Replacements in an antibody Fv against a DUF3617 family protein

We start with an antibody Fv modelled against a DUF3617 family protein from Gammaproteobacteria, with its heavy chain making most of the contact.

The target sequence: MKFYRALTVIVASAASLAAVAEEPNINPGMWETTSTVTIQSEQFPIPPRTDTSSECVTAEKIAEGQAFLEDNDDCEFSEKDMRADGMDYTMTCKSPDGGSVTMNASMKFDGDSMTGTIDGDIESPMGVMNMNVEMSGTRTGDC

The starting design: VH: QVQLVQSGAEVKKPGASVKVSCKAFGYTSIFSSTHWVRQAPGQGLEWVGWIIHILDYANYAQKFQGRVTMTRDTSISTAYMELSRLRSDDTAVYYCARYSLSKFTSGIWGQGTMVTVSS VL: DIQMTQSPSSVSASVGDRVTIACRASESVKNLLNWYQQRPGKAPQLLIYAASTLHSGVPSRFSGSGSGTDFTLTINSLQPEDFATYYCQQLNNITFTFGGGTKLEIK

Modelled complex:
């Protein structure tokens, strides 16, 4: 079956041209990320929550445009705009009672550091609640 | 379909604590809250408290302040209610209900957990 | 906590009747009021949220009205499956209190 190898070379060449996307300025390695979640509500004061986590960010994840994106079966990512210095995207997540929440994200990359925000409005019978996530991350070493 | 499955019935002595679990199937998003509601035999519904999952932030009815703790483990889609220093009038069915942050509606309820407190 | 008062505590009615159940809050809850139906031995089921919006799949014979402190649930043309206990719940405060319930019994 040698015939399809010649076709594979041609397809690979076309695929190389289609893969001309800006490479994000993210160094692979172990990253420490801090996130602060705030929900503003006129109804009641909700204190913010800050969490710190570590993860191995691989070159493969970076090439796939998946760095700093968490898997979640209830959420879909769309409108991704990857650049060397950052990424913007939309995240739409399902609700238990049939609604959805749509959020807009913006990240900046600078080799060994990153910052980001996620913003969205949650419409409810109690009014609009604004959700904000502020993130920062630093490469701390090799995996 | 989304469904909530609660832990089994418990029999406790006065002064003990109980921890009831509420596991969600078919939905894993942290953009929800869990509410806990109890019903003593032959009595009405009584709101115990709620937890906003993404914030790990709980608020309780005044009557339960200092005796109840609500937590969640997002990795296994499970919420918990722990009630301490039990007394006989805590005997009730304890329900969990999932609310979305976007609707604040309780369309999804667990099957209930009977907690009996007897000397 | 906001106190919720339901009336009547029970009502007897026949299939085909119209029934009105009242709920009063100790302070304004705006339109942030839910109605629930509970059959014996079952978990509560949401009927109405935001005072007047029917939950998905709820028959149109159910309706809710009111705002502020005074609310009503109306059931037109009662069916056999409507004989249950009904609860209001306010959601305008950080604590979400229930009314005492109204038991609807077959006459």
């Amino acid at each position: 079956m040698k015939f399809y190898r010649a076709l594979t070379v041609i397809v690979a060449s076309a695929a190389s041209l289609a893969a001309v996307a800006e490479e994000p300025n993210i160094n692979p390695g172990m990253w420490e990320t801090t996130s602060t979640v705030t929900i503003q509500s006129e109804q009641f004061p909700i204190p913010p929550r800050t969490d710190t986590s570590s993860e191995c960010v691989t070159a493969e994840k970076i090439a796939e445009g998946q760095a700093f994106l968490e898997d979640n079966d209830d959420c879909e990512f769309s409108e991704k705009d990857m650049r060397a210095d950052g990424m913007d995207y939309t995240m739409t997540c399902k609700s238990p009672d049939g609604g959805s929440v749509t959020m807009n994200a913006s990240m900046k990359f600078d080799g060994d550091s990153m910052t980001g925000t996620i913003d969205g409005d949650i419409e409810s019978p109690m009014g609009v609640m604004n959700m904000n996530v502020e993130m920062s991350g630093t490469r701390t070493g090799d995996c | 379909q989304v469904q909530l499955v609660q832990s089994g019935a418990e029999v406790k002595k006065p002064g003990a604590s109980v921890k009831v679990s509420c596991k969600a199937f078919g939905y894993t998003s942290i953009f929800s809250s869990t509410h806990w509601v109890r019903q003593a035999p032959g009595q009405g519904l009584e709101w115990v408290g709620w937890i906003i999952h993404i914030l790990d932030y709980a608020n309780y009815a005044q009557k339960f302040q200092g005796r109840v703790t609500m937590t969640r483990d997002t990795s296994i889609s499970t919420a918990y209610m722990e009630l301490s220093r039990l007394r006989s009038d805590d005997t009730a069915v304890y329900y969990c209900a999932r609310y979305s942050l976007s609707k604040f509606t309780s369309g999804i309820w667990g099957q209930g957990t009977m907690v009996t407190v007897s000397s | 906590d906001i106190q919720m008062t339901q009336s009547p505590s029970s009502v007897s009615a026949s299939v085909g009747d119209r029934v009105t159940i009242a709920c009063r809050a100790s302070e304004s809850v705006k339109n942030l009021l839910n109605w629930y139906q509970q059959r014996p031995g079952k978990a509560p089921q949401l009927l109405i949220y935001a005072a007047s919006t029917l939950h998905s799949g709820v028959p149109s014979r159910f309706s809710g009205s009111g705002s502020g402190t005074d609310f009503t649930l109306t059931i037109n043309s009662l069916q056999p499956e409507d004989f249950a206990t009904y609860y209001c719940q306010q959601l305008n405060n950080i604590t979400f209190t229930f009314g005492g319930g109204t038991k609807l019994e077959i006459k």

Every structure here, and every gain, loss or lack of change, is computed rather than measured. Antibody residues carry H: or L: for the heavy or light chain and are numbered sequentially along each; target residues have no prefix.

In CDR-H1, H:Tyr27, H:Thr28 and H:Ser29 gather around target Asp74, while H:Phe31 lies against Cys93, Met103 and Met131. CDR-H2 covers a hydrophobic patch of Val37, Ile39 and Ile46, and H:Asp56 forms a salt bridge with Arg49. CDR-H3 reaches Asp97 and Ile122, and the light chain meets Phe44, Pro125 and Met126.

Our first mutant is H:Leu55Lys + L:Tyr49Met + L:Ile94Leu, and predicted binding is greatly reduced. Beforehand, H:Leu55 sits on the hydrophobic patch, L:Ile94 touches Phe44, and L:Tyr49 has no stable contact. The mutant cannot be placed reliably. A charged lysine among nonpolar side chains is a plausible cause, though the other replacements may contribute.

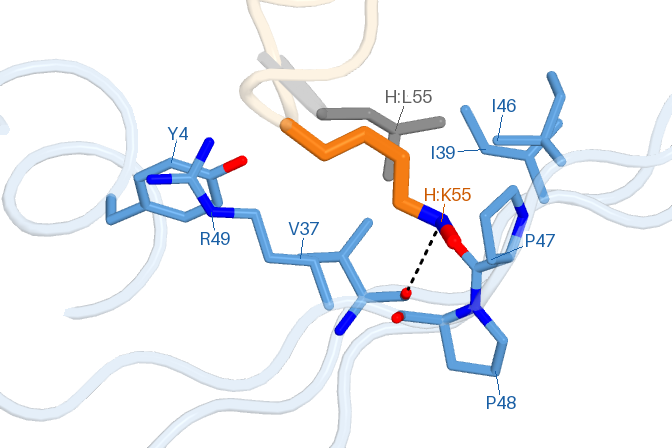
H:Leu55Lys near target Val37, Ile39 and Ile46, with the old side chain gray, the new one orange and target residues blue. Dashes in these pictures mark polar contacts in a single prediction; the text goes by what most predictions agree on, which may be fewer bonds.

With H:Ser29Thr + H:Lys103Tyr + L:Lys30His, predicted binding is essentially unchanged. Threonine keeps serine's contacts with Asp74, tyrosine stays on Asp97 while adding Gly99 and Pro125, and L:30 remains off the target. A wider footprint need not bring a benefit, and we keep the starting design.

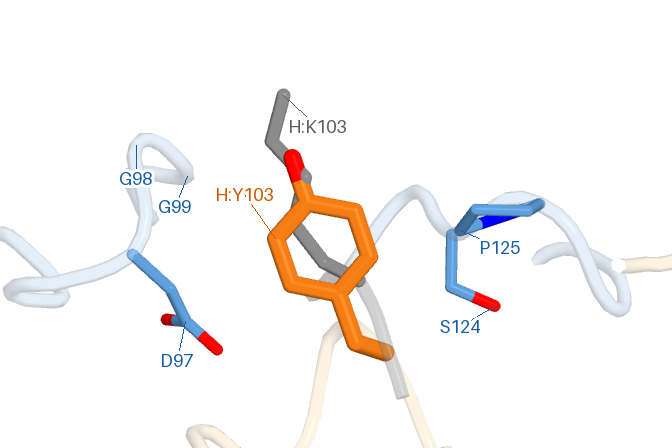
H:Lys103Tyr beside target Asp97, Gly99 and Pro125.

H:Ile52Leu + H:Leu55Trp + H:Asp56Trp reduces predicted binding. There is no trustworthy pose to inspect, but replacing the aspartate removes the charge that pairs with Arg49. Two tryptophans may also crowd the hydrophobic patch, which H:Leu55 covers and H:Ile52 only grazes.

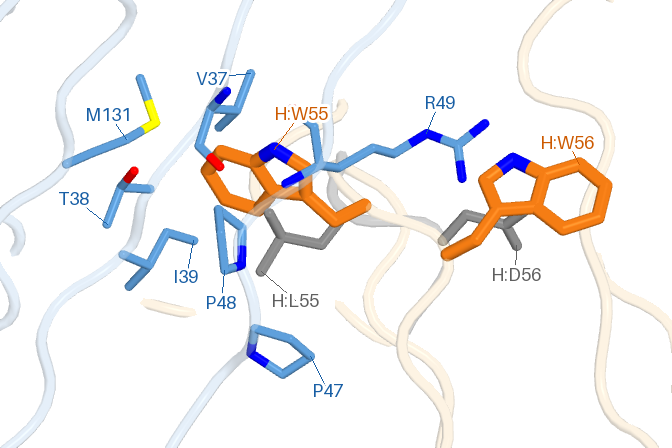
H:Leu55Trp + H:Asp56Trp laid onto the earlier pose, near target Val37, Ile39 and Arg49.

Next is L:Leu32Phe, which leaves predicted binding about the same. Leucine rests on Pro125, whereas the ring meets Gln43 and Met126. This looks like an even trade, and it is not carried forward.

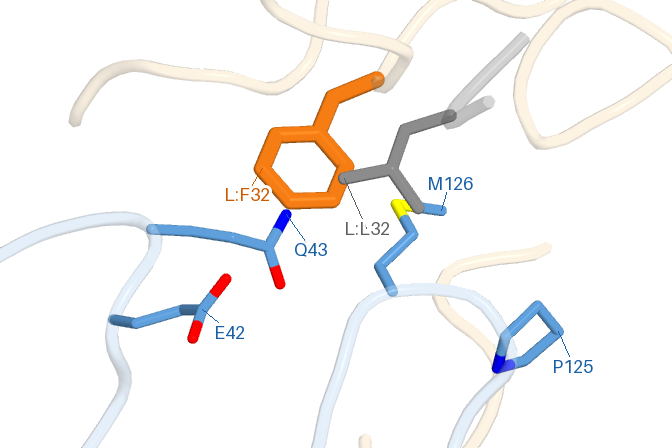
L:Leu32Phe with target Gln43, Pro125 and Met126.

For L:Phe96Tyr, predicted binding is reduced. The phenylalanine lies against Met126, and tyrosine adds only a hydroxyl. Burying that polar group without a partner could be costly, although the mutant's placement is too uncertain to confirm this.

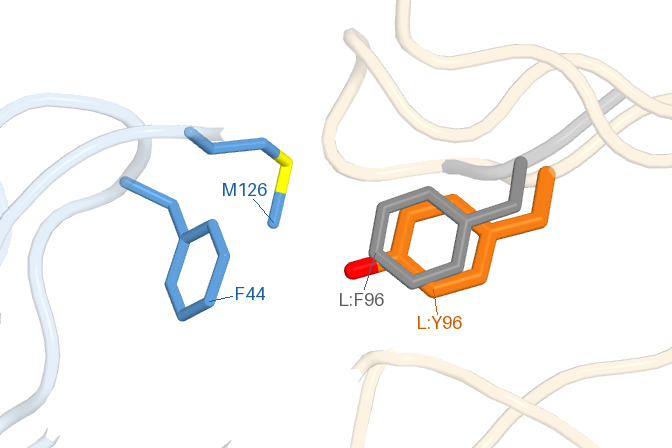
L:Phe96Tyr near target Phe44 and Met126.

Now take H:Tyr27Ser + H:Lys103Arg + L:Asn92Gly: predicted binding hardly changes. Serine exchanges the tyrosine's contacts along Lys94, Ser95 and Pro96 for a hydrogen bond to Asp74. Arginine stays against Asp97 and adds Gly99, while L:92 just brushes Gln43 either way. The large ring seems dispensable in this combination, but the starting design remains the best so far.

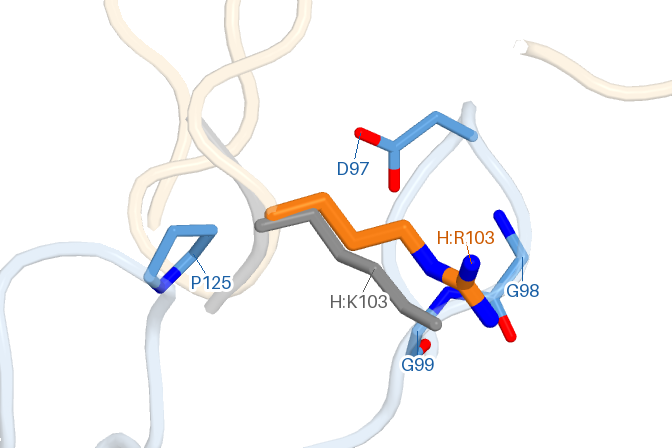
H:Lys103Arg beside target Asp97 and Gly99.

H:Ser100Lys gives reduced predicted binding. The small serine fits against Ser95 and Pro96 and hydrogen-bonds to Asp97. Lysine might seem a natural partner for that aspartate, but no dependable pose emerges, perhaps because the long side chain lacks room.

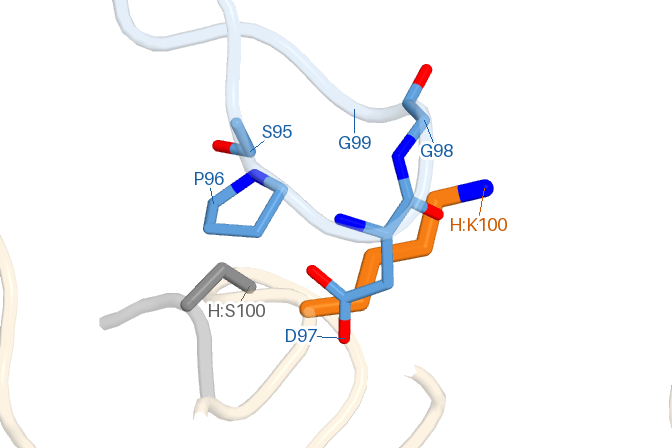
H:Ser100Lys laid onto the earlier pose, beside target Ser95, Pro96 and Asp97.

With H:Ser29Arg + H:Ile52Tyr + H:Ser102Tyr, predicted binding is sharply reduced. H:Ser29 originally contacts Asp74, H:Ile52 skims the hydrophobic patch, and H:Ser102 lies lightly against Ser95, Val101 and the stretch from Ile122 to Pro125. All three grow, so crowding is a reasonable guess, but without a reliable structure we cannot locate it.

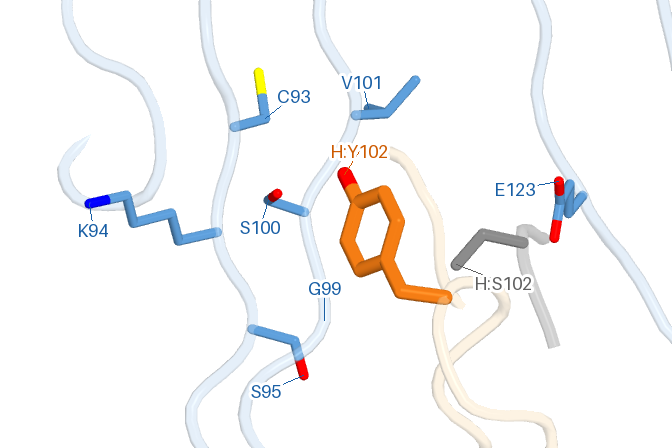
H:Ser102Tyr near target Ser95, Val101 and Glu123.

H:Thr28Ile leaves predicted binding practically unchanged. Threonine's hydrogen bonding to Asp74 disappears, and isoleucine scarcely reaches that residue. Those bonds apparently add little in this pose, perhaps because water serves the aspartate equally well. We retain threonine.

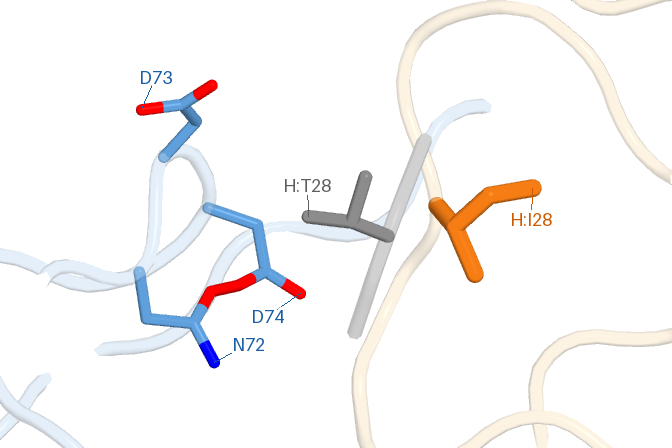
H:Thr28Ile beside target Asn72, Asp73 and Asp74.

With H:Leu101Arg, predicted binding is greatly improved. Leucine contacts Ile122; arginine instead lies along Glu123 and Val128 and hydrogen-bonds to the backbone of target Ser100. The antibody also shifts, bringing H:Thr28 against Cys75 and Cys93 and into a backbone-to-backbone hydrogen bond with Lys94. A long, positive side chain plausibly suits this acidic neighborhood, though the gain may owe as much to the new pose. This becomes the best design so far.

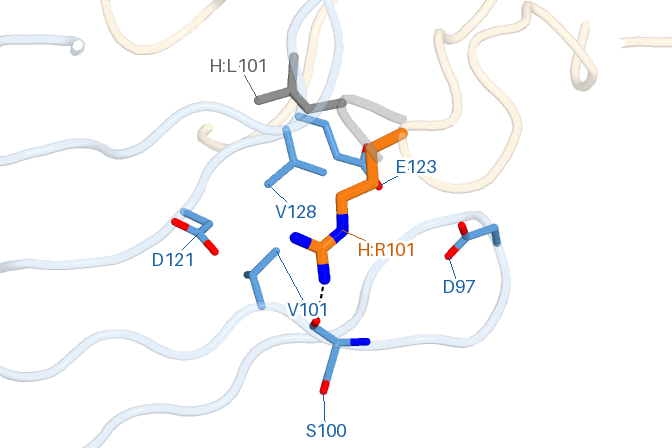
H:Leu101Arg, with the old binder laid onto the new pose, near target Ser100, Glu123 and Val128.

On that background, H:Gly26Ala + H:Arg101Glu + H:Ser102Asn strongly reduces predicted binding. Glutamate puts a negative charge beside Glu123, asparagine loses serine's hydrogen bond to Asp97, and alanine loses glycine's faint contacts. H:Thr28 also gives up its new interactions. Charge repulsion is a likely contributor, though it is not tested alone.

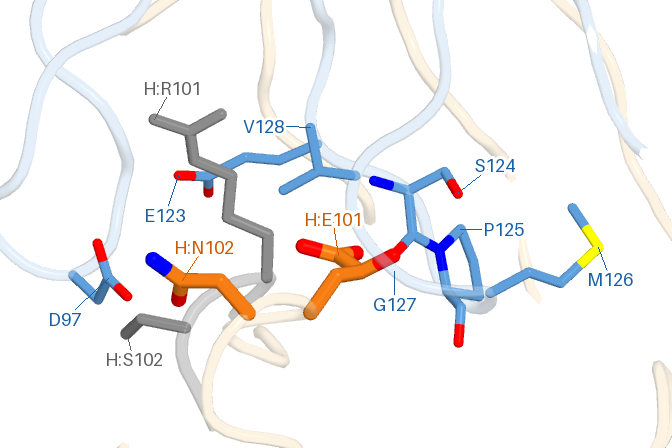
H:Arg101Glu + H:Ser102Asn near target Asp97, Glu123 and Val128.

For H:Ser32Arg, predicted binding is greatly reduced. Serine hardly reaches Glu123, whereas arginine makes a salt bridge to it and a hydrogen bond to the Gly99 backbone. However, the pose moves, and H:Thr28 loses its packing on Cys75 and Cys93 and its backbone pairing with Lys94. Attractive local contacts seem to come at the expense of the wider fit.

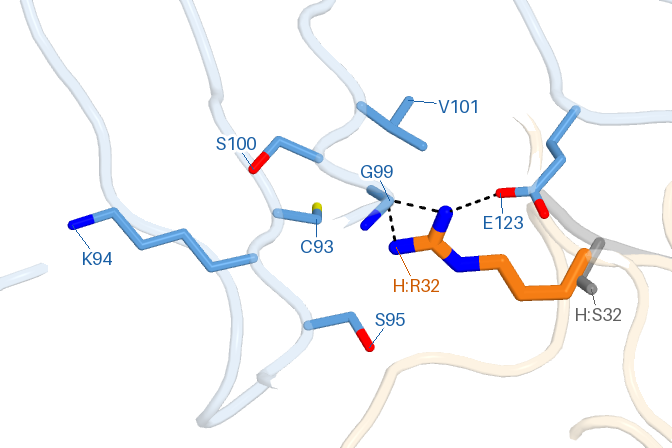
H:Ser32Arg with target Lys94, Gly99 and Glu123.

H:Leu55Thr + L:His55Tyr + L:Asn93Gly improves predicted binding. Threonine keeps Ile39 and Ile46 but lets go of Val37. L:55 has no lasting contact before or after, and the new glycine only brushes Met126. These contacts do not explain the gain, so no single replacement gets the credit. All three join H:Arg101 in the best design so far.

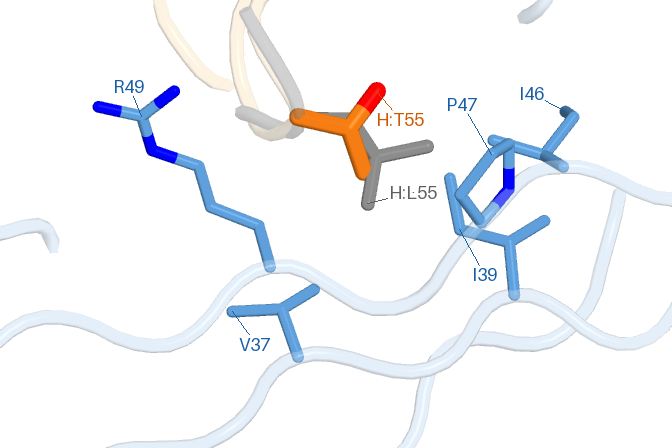
H:Leu55Thr near target Val37, Ile39 and Ile46.

From there we try H:Phe31Tyr + H:Tyr57Gly + L:Gly93Leu, and predicted binding is much reduced. H:Tyr31 occupies phenylalanine's pocket of Met91, Cys93, Met103, Ile122 and Met131, but brings a hydroxyl and loses a backbone hydrogen bond with Glu123. Glycine at H:57 abandons Phe44, Ile46 and Pro47, L:93 loses its slight touch on Met126, and the pose shifts. Both lost aromatic packing and added polarity could matter.

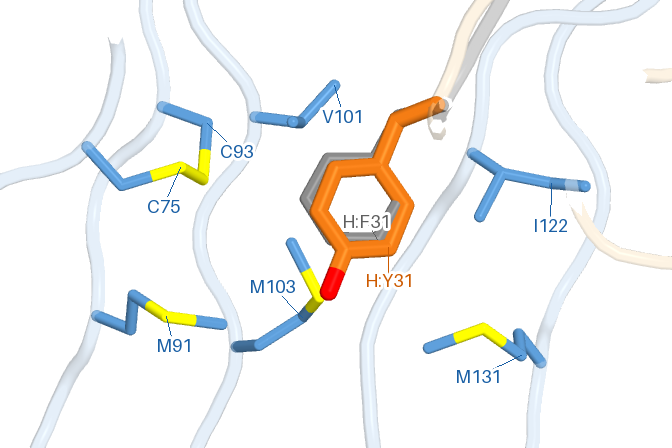
H:Phe31Tyr among target Met91, Cys93, Met103, Ile122 and Met131.

H:Lys103Thr + H:Phe104Met + L:Ile94Arg brings a large reduction in predicted binding. Threonine cannot keep lysine's salt bridge to Asp97, and the bridge from H:Arg98 to Glu123 goes too. Arginine at L:94 retains Phe44 but loses Met126, while H:104 has no steady contact in either design. Weaker charge pairing and a charge on a nonpolar surface are both possible causes.

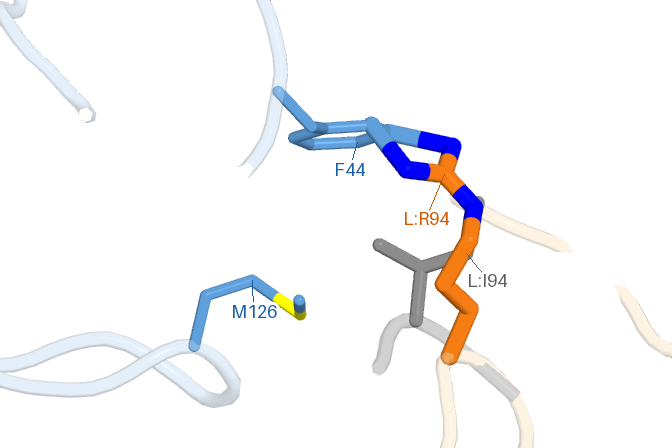
L:Ile94Arg beside target Phe44 and Met126.

The reversal H:Arg101Leu leaves predicted binding roughly unchanged. Arginine, which by now rests on Met126, gives way to leucine on Ile122, and the pose shifts to restore some of the original hydrogen bonds to Asp74. So arginine's advantage appears to depend on the surrounding sequence, with the three later replacements perhaps compensating for its loss. We keep the arginine.

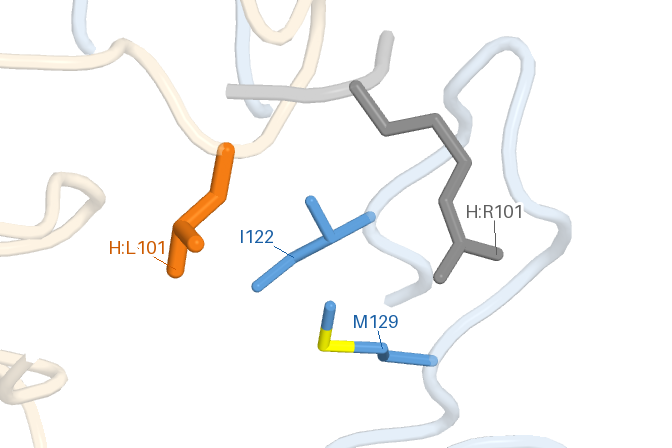
H:Arg101Leu, with the old binder laid onto the new pose, near target Ile122 and Met129.

The best design overall is H:Leu55Thr + H:Leu101Arg + L:His55Tyr + L:Asn93Gly. Its predicted binding is greatly improved over the start, and its interface is modelled with confidence.

Its sequence: VH: QVQLVQSGAEVKKPGASVKVSCKAFGYTSIFSSTHWVRQAPGQGLEWVGWIIHITDYANYAQKFQGRVTMTRDTSISTAYMELSRLRSDDTAVYYCARYSRSKFTSGIWGQGTMVTVSS VL: DIQMTQSPSSVSASVGDRVTIACRASESVKNLLNWYQQRPGKAPQLLIYAASTLYSGVPSRFSGSGSGTDFTLTINSLQPEDFATYYCQQLNGITFTFGGGTKLEIK

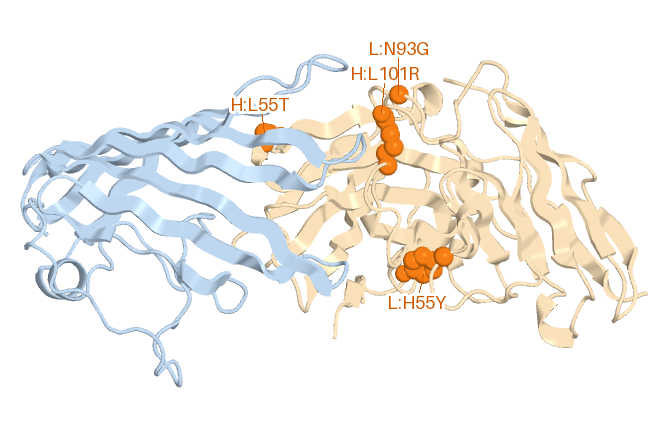
The whole final complex, with the target pale blue, the binder pale orange and side chains that differ from the start as orange spheres.

What, then, does this target want? The predictions favor nonpolar contact in three places. H:Phe31 fills the methionine-rich pocket. H:Ile54, H:Tyr57 and a modest, uncharged residue at H:55 cover the surface formed by Val37, Ile39, Phe44 and Ile46. H:Trp50, L:Ile94 and L:Phe96 enclose Pro125 and Met126, with phenylalanine preferred to tyrosine at L:96.

Around these, the predictions favor complementary charges: H:Asp56 with Arg49, H:Arg98 with Glu123, and H:Lys103 with Asp97, although tyrosine and arginine are tolerated at H:103 in mutants of the starting design. Both improved designs pair the H:Thr28 backbone with Lys94. At H:101, arginine is strongly favored in the starting sequence, while leucine does about as well in the final one.

They argue against long, charged side chains in place of the serines at H:32 and H:100. Less certainly, since these replacements come in groups, they disfavor charge or great bulk at H:55, an acid at H:101, arginine at L:94, and removing the ring at H:57.